The target is a WGR domain-containing protein from Methylococcaceae, possibly just one domain of it.

Target sequence: MLTPVAYLEARDPARNIHRAYSIAYGQDLFGNWIVETTYGRIGAKGRTIVTIVGNEDEALKYVQKSLKRRQTAPKRIGVGYENRQS

Starting nanobody, numbered sequentially along the chain: DVQLVESGGGLVQAGGSLGLSCAASGTSAKALSWGWYRQAPGKQREMVATSPLLLSPNYADSAKGRFTISRDNAKNTVYLQMNSLKPEDTAVYYCNYRILSSALTIYDYWGQGTQVTVSS

Modelled complex:
């Protein structure tokens, strides 16, 4: 079970950009602290990456780093991510 | 500008019980986690208990079975019920409140700390 942190979308229909990004943290079935990120096209399953970290504090630091990277997207793809769900 | 108001610390005999509370004010931002941490002299601050959003609480091994973290969402308050206290539980206890801001930044807020002293 994971704590959802953010769900973000980046949309530019003229260039067919329909990207979704979500990030959550918590513990897996073995008690490991993890950060789970999912990205892909809005409405699709996407790709999920799981990162194992040492504790809750490290999970939240990883989450913060990942969210900061999404905030630089406008320079890379010409459109920013917007938070759609908490 | 979240403000945290802690209460409940004090002196208690070994085997006794003590309840801590911490109330947050000044925001309706999404809470990611509440926590209680402690620091004994000469030691690093350590996690005692956390209550992540939508998850079961986590406890340090030293607290399992004796301490219970809980929250009252209507009062925006977190509690730590400490039972079967031991001298090694003596420390300053800190409330922690973590939020995600609208700018997608995670902020930690800490209380001033409250002293818990367990005499043998």
């Amino acid at each position: 079970m994971l704590t959802p942190v953010a769900y973000l979308e980046a949309r530019d229909p003229a260039r067919n950009i329909h990207r979704a990004y979500s990030i959550a943290y918590g513990q897996d079935l073995f008690g490991n602290w993890i950060v789970e990120t999912t990205y892909g096209r809005i409405g699709a399953k996407g790709r999920t990456i799981v990162t194992i970290v040492g504790n809750e504090d490290e999970a939240l630091k990883y989450v913060q780093k990942s969210l900061k990277r999404r905030q630089t997207a406008p320079k890379r793809i010409g459109v920013g991510y917007e938070n759609r769900q908490s | 500008d979240v403000q945290l108001v802690e209460s409940g610390g004090g002196l208690v005999q070994a085997g006794g019980s003590l309840g801590l509370s911490c109330a947050a004010s000044g925001t309706s931002a999404k809470a990611l986690s509440w926590g209680w941490y402690r620091q004994a002299p000469g030691k690093q601050r350590e996690m005692v208990a956390t209550s992540p959003l939508l998850l079961s609480p986590n406890y340090a091994d030293s607290a399992k079975g004796r301490f219970t973290i809980s929250r009252d969402n209507a009062k925006n308050t977190v509690y730590l019920q400490m039972n079967s206290l031991k001298p090694e539980d003596t420390a300053v206890y800190y409330c922690n409140y973590r939020i995600l801001s609208s700018a997608l930044t995670i902020y930690d807020y800490w209380g001033q700390g409250t002293q818990v002293t367990v005499s043998s």

All structures and effects on binding described here are computed predictions, not measurements.

## Trial 1: K30Y and L100Y

How do K30Y and L100Y together compare with the starting design, the first parent? Predicted affinity falls far short. In the parent, K30 in CDR1 hydrogen-bonds to the backbone of target P4, and L100 in CDR3 rests against target V5. The variant cannot be placed reliably, so neither bulky tyrosine can be singled out.

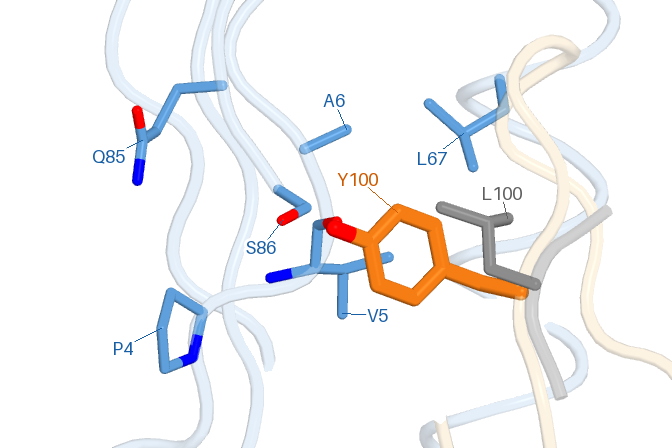
L100Y near target V5 and L67, overlaid on the parent's pose, with the old side chain gray, the new one orange and target residues blue. In every panel, a dashed line is a polar contact in that particular model; the discussion ignores those that don't recur across predictions.

## Trial 2: R98Q

Does R98Q cost affinity? Yes, the predicted affinity drops. R98 in CDR3 forms a salt bridge with target D57 and lies against target L60. The variant's pose is uncertain, but losing the positive charge is a plausible cause.

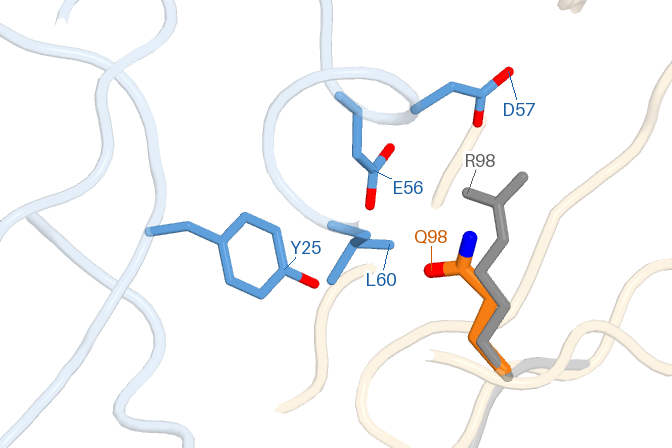
R98Q near target D57 and L60, overlaid on the parent's pose.

## Trial 3: L55G and R98K

What is the verdict on L55G with R98K? Unfavorable: weaker predicted binding. Glycine removes the CDR2 side chain that covers target M1, L2 and T3. Lysine keeps the charge at 98 but lacks arginine's broad hydrogen-bonding tip. No dependable pose emerges, and either change could be responsible.

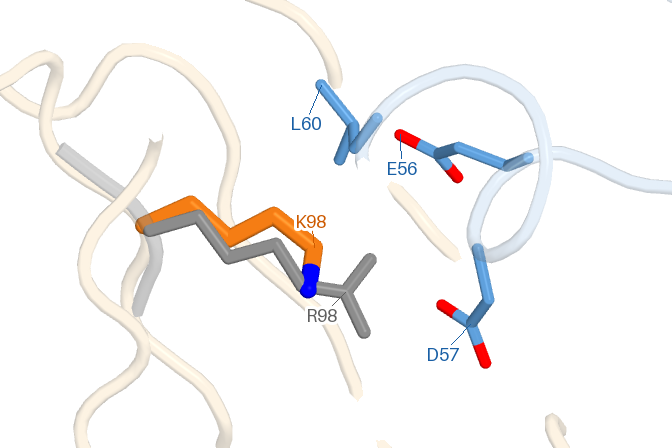
R98K near target D57 and L60, overlaid on the parent's pose.

## Trial 4: A103G and I106M

How does A103G with I106M measure up? It is predicted to bind far more weakly. In the parent's CDR3, A103 makes a backbone hydrogen bond to target Q71, while I106 nestles against target L60, V63 and Q64. Both replacements are more flexible and might loosen the loop, though the variant's placement is unresolved.

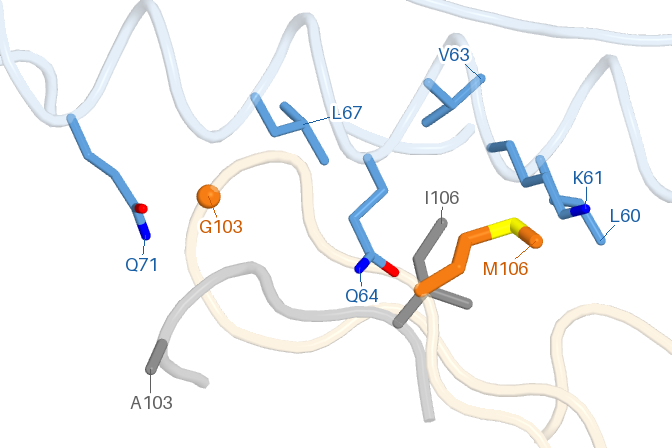
I106M and A103G near target L60, V63, Q64 and Q71, overlaid on the parent's pose.

## Trial 5: L55G and I106E

Is affinity lost with L55G and I106E? Yes, the predicted loss is large. Along with removing leucine from the target's N-terminus, this puts a charge where I106 meets nonpolar target L60 and V63. That looks like a poor match, but the pose is uncertain and the effects are inseparable.

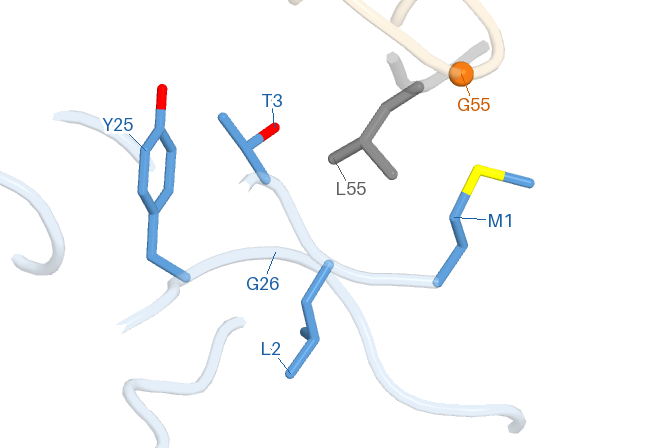
L55G near target M1, L2 and T3, overlaid on the parent's pose.

## Trial 6: W34M and D108R

What is the verdict on W34M with D108R? Favorable: stronger predicted binding, making this the new parent. Position 34 in CDR1 has no consistent target contact before or after. In CDR3, D108 had none either, but R108 forms a salt bridge with target D57. Elsewhere, K30 loses its hydrogen bond to target P4. Swapping a negative charge for a positive one near an acidic residue could explain the gain, though W34M may contribute.

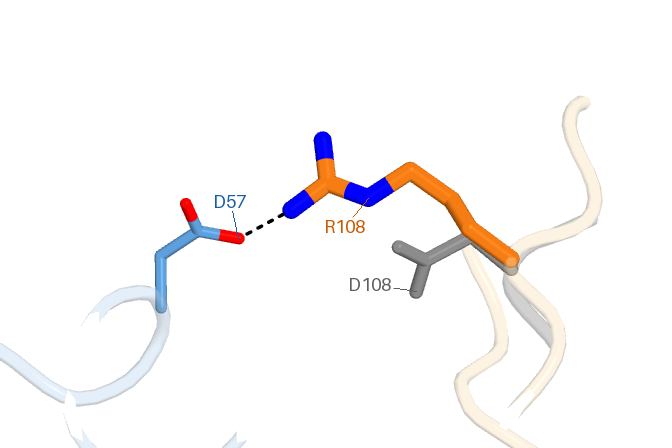
D108R beside target D57.

## Trial 7: L54K and T105I

How does L54K with T105I compare with the parent? It comes out ahead in predicted affinity and is carried forward. Position 54 in CDR2 still leans on target P4, and position 105 in CDR3 still only grazes target Q64. Neighboring L104 gains a backbone hydrogen bond to that glutamine, so the benefit may be indirect.

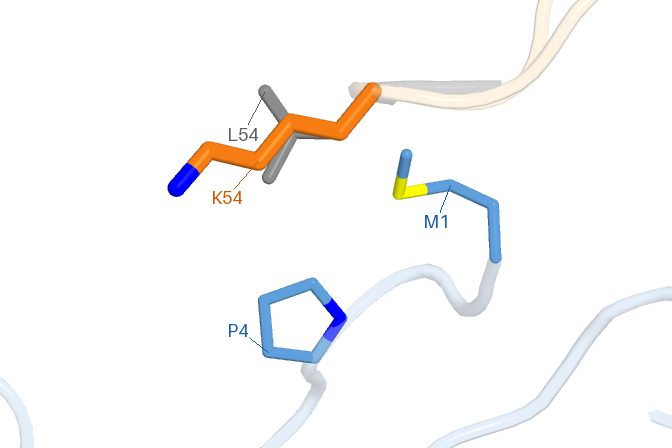
L54K beside target M1 and P4.

## Trial 8: S33Y and L104T

Do S33Y and L104T reduce affinity? Yes, sharply, according to the prediction. S33 in CDR1 hydrogen-bonds to target E56, and L104 sits against target L8. Tyrosine may crowd the first site, and threonine offers less nonpolar surface at the second, but there is no reliable pose to confirm either idea.

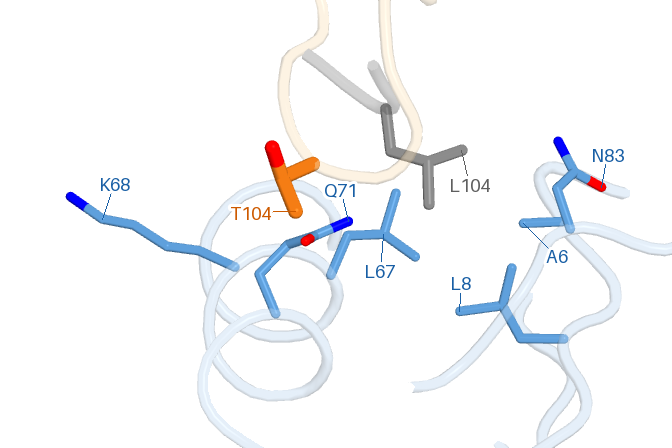
L104T near target L8, L67 and N83.

## Trial 9: L55G

What is the verdict on L55G alone? Favorable: predicted binding strengthens, and this becomes the parent. L55 lay against target M1 and L2, whereas glycine just brushes M1. Binder K54 takes over both contacts, and binder L53 trades its backbone hydrogen bond to target T3 for packing. Glycine probably lets CDR2 settle differently. This points to the other changes as the trouble in trials 3 and 5, although the parent has changed since.

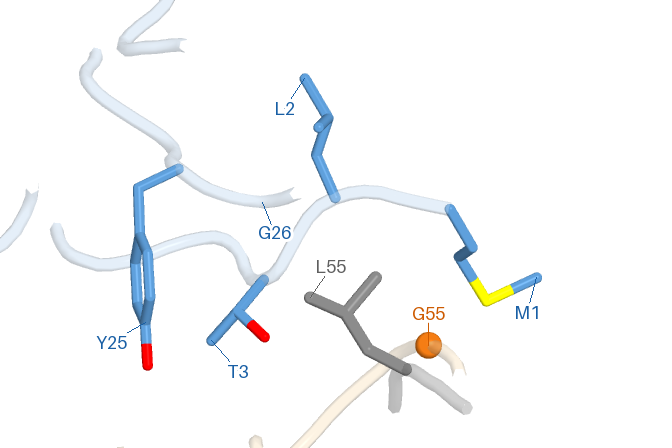
L55G beside target M1, L2 and T3.

## Trial 10: S33N and I106H

Where do S33N and I106H leave the design? Far below the parent in predicted affinity. Asparagine enlarges the serine that bonds to target E56, and histidine puts a polar ring where isoleucine meets target V63 and Q64. The variant has no trustworthy pose, so the cause stays open.

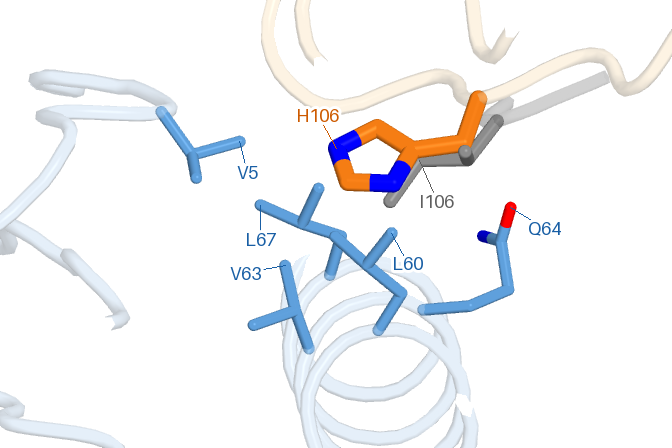
I106H near target V63 and Q64, overlaid on the parent's pose.

## Trial 11: S33K and L100Y

Does S33K with L100Y lose affinity? No, predicted affinity is roughly preserved, and the parent stays. K33 gives up serine's hydrogen bond, lies along target E56 and L60, and forms a salt bridge with target D57. Y100 keeps target V5, adds A6 and L67, and hydrogen-bonds to target N83. However, binder L32 and T50 lose hydrogen bonds to target Y25 and E56, respectively, so gains and losses may cancel.

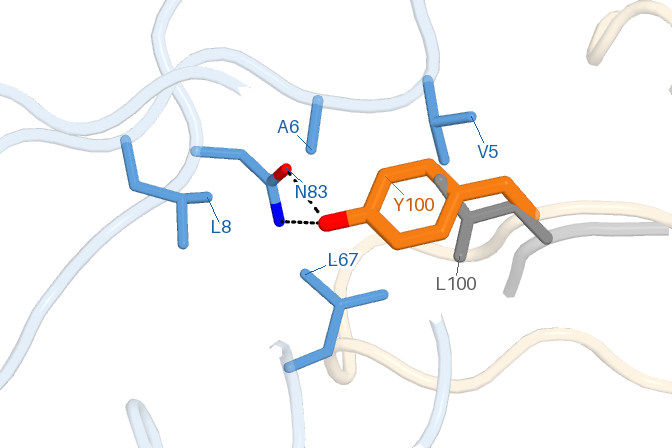
L100Y among target V5, A6, L67 and N83.

## Trial 12: S33R

What is the verdict on S33R? Unfavorable: weaker binding is predicted. Arginine replaces serine's hydrogen bond with salt bridges to target E56 and D57, but binder R108 loses its own bridge to D57. The new charge seems to compete for a partner already in use.

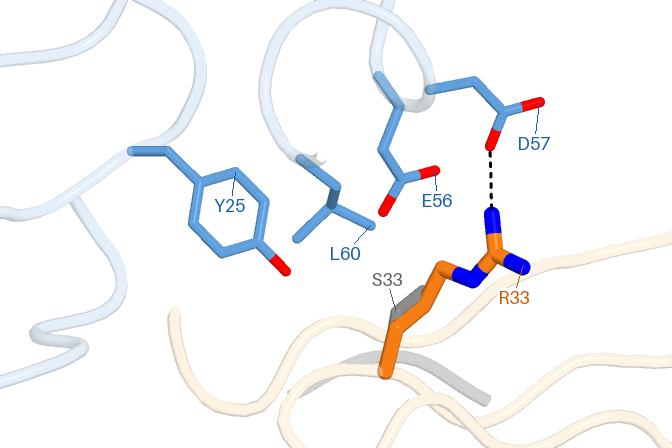
R33, from the change S33R, beside target E56 and D57.

## Trial 13: L32N

How does L32N compare with the parent? Its predicted affinity is much lower. L32 in CDR1 rests on target V5 and makes a backbone hydrogen bond to target Y25. Asparagine instead bonds to the backbone of V5, and the pose shifts. Binder S33 and T50 lose their hydrogen bonds to target E56, which framework Y37 picks up. Leucine's nonpolar contact probably helps position the whole binder.

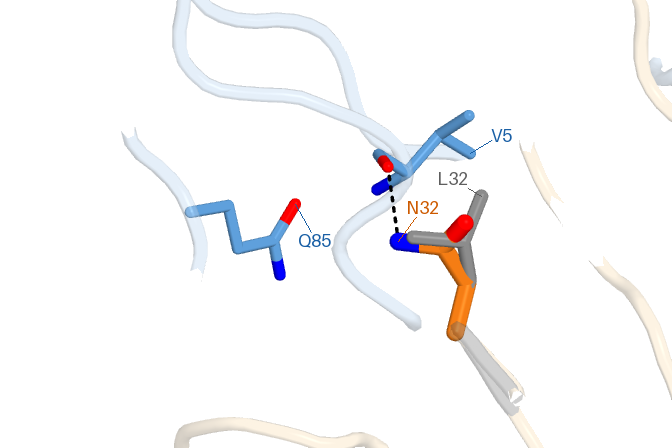
L32N near target V5, with the parent overlaid on the new pose.

## Trial 14: S33K and I106L

Is affinity lost with S33K and I106L? Yes, heavily, in the prediction. K33 again bridges to target D57, but now binder R98 and R108 both lose their bridges to it. L106 touches target L60 and Q64, without isoleucine's contact with target V63 or its backbone hydrogen bond to Q64. Competition between charges and a poorer fit may both matter.

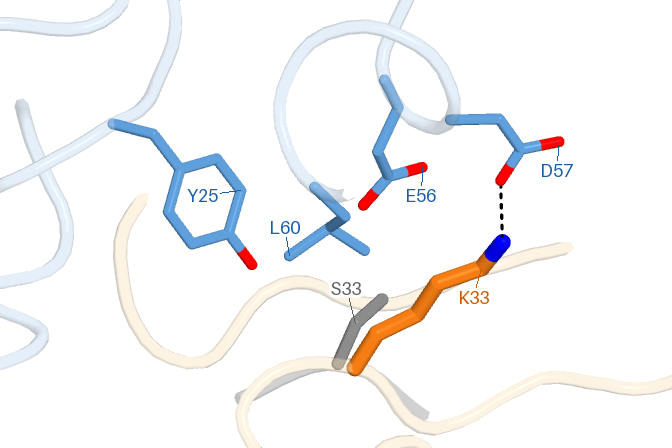
S33K beside target E56, D57 and L60.

## Trial 15: L53M and K54Q

What is the verdict on L53M with K54Q? Indifferent: predicted binding hardly moves, and the parent stays. M53 touches target T3 as leucine did. Q54 keeps lysine's contacts with target M1, L2 and T3, including the backbone hydrogen bond to T3, so the charge appears dispensable.

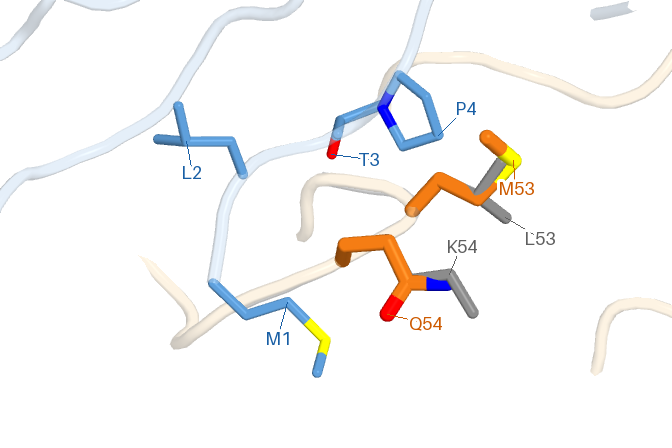
K54Q and L53M beside target M1, L2 and T3.

## Trial 16: K54L

How does K54L compare with the parent? The two match closely in predicted affinity, so the parent is kept. Leucine preserves lysine's contacts and adds target P4. The backbone bond and some side-chain bulk seem to suffice here.

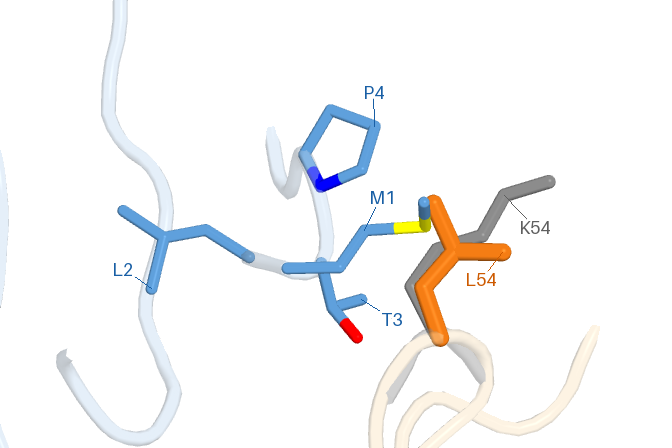
K54L beside target M1, L2, T3 and P4.

## What the target wants

The best design comes from trial 9 and carries W34M, L54K, L55G, T105I and D108R. It is predicted to bind far better than the start, with a confidently modelled interface.

Final sequence: DVQLVESGGGLVQAGGSLGLSCAASGTSAKALSMGWYRQAPGKQREMVATSPLKGSPNYADSAKGRFTISRDNAKNTVYLQMNSLKPEDTAVYYCNYRILSSALIIYRYWGQGTQVTVSS

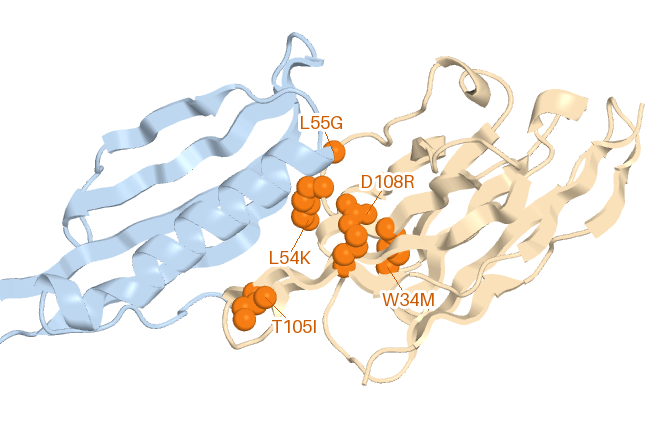
The final complex, with the target pale blue, the binder pale orange and side chains that differ from the start as orange spheres.

At target E56 and D57, the predictions favor binder S33 and T50 hydrogen-bonding to the glutamate, and arginines at 98 and 108 pairing with the aspartate. Avoid neutralizing R98 or adding a long positive side chain at 33, which can displace existing salt bridges.

They also favor nonpolar binder side chains: L32 and L100 against target V5, L104 against target L8, and I106 against target V63. Backbone hydrogen bonds from binder 32 to target Y25, 103 to Q71, and 104 and 106 to Q64 complete this surface. Avoid polar asparagine at 32. Isoleucine is the safest choice at 106, since every variant replacing it fares far worse, though always alongside another change.

At the target's N-terminus, the predictions favor glycine at binder 55 and accept lysine, glutamine or leucine at 54. Throughout, a new contact is worth little if it costs the ones already there.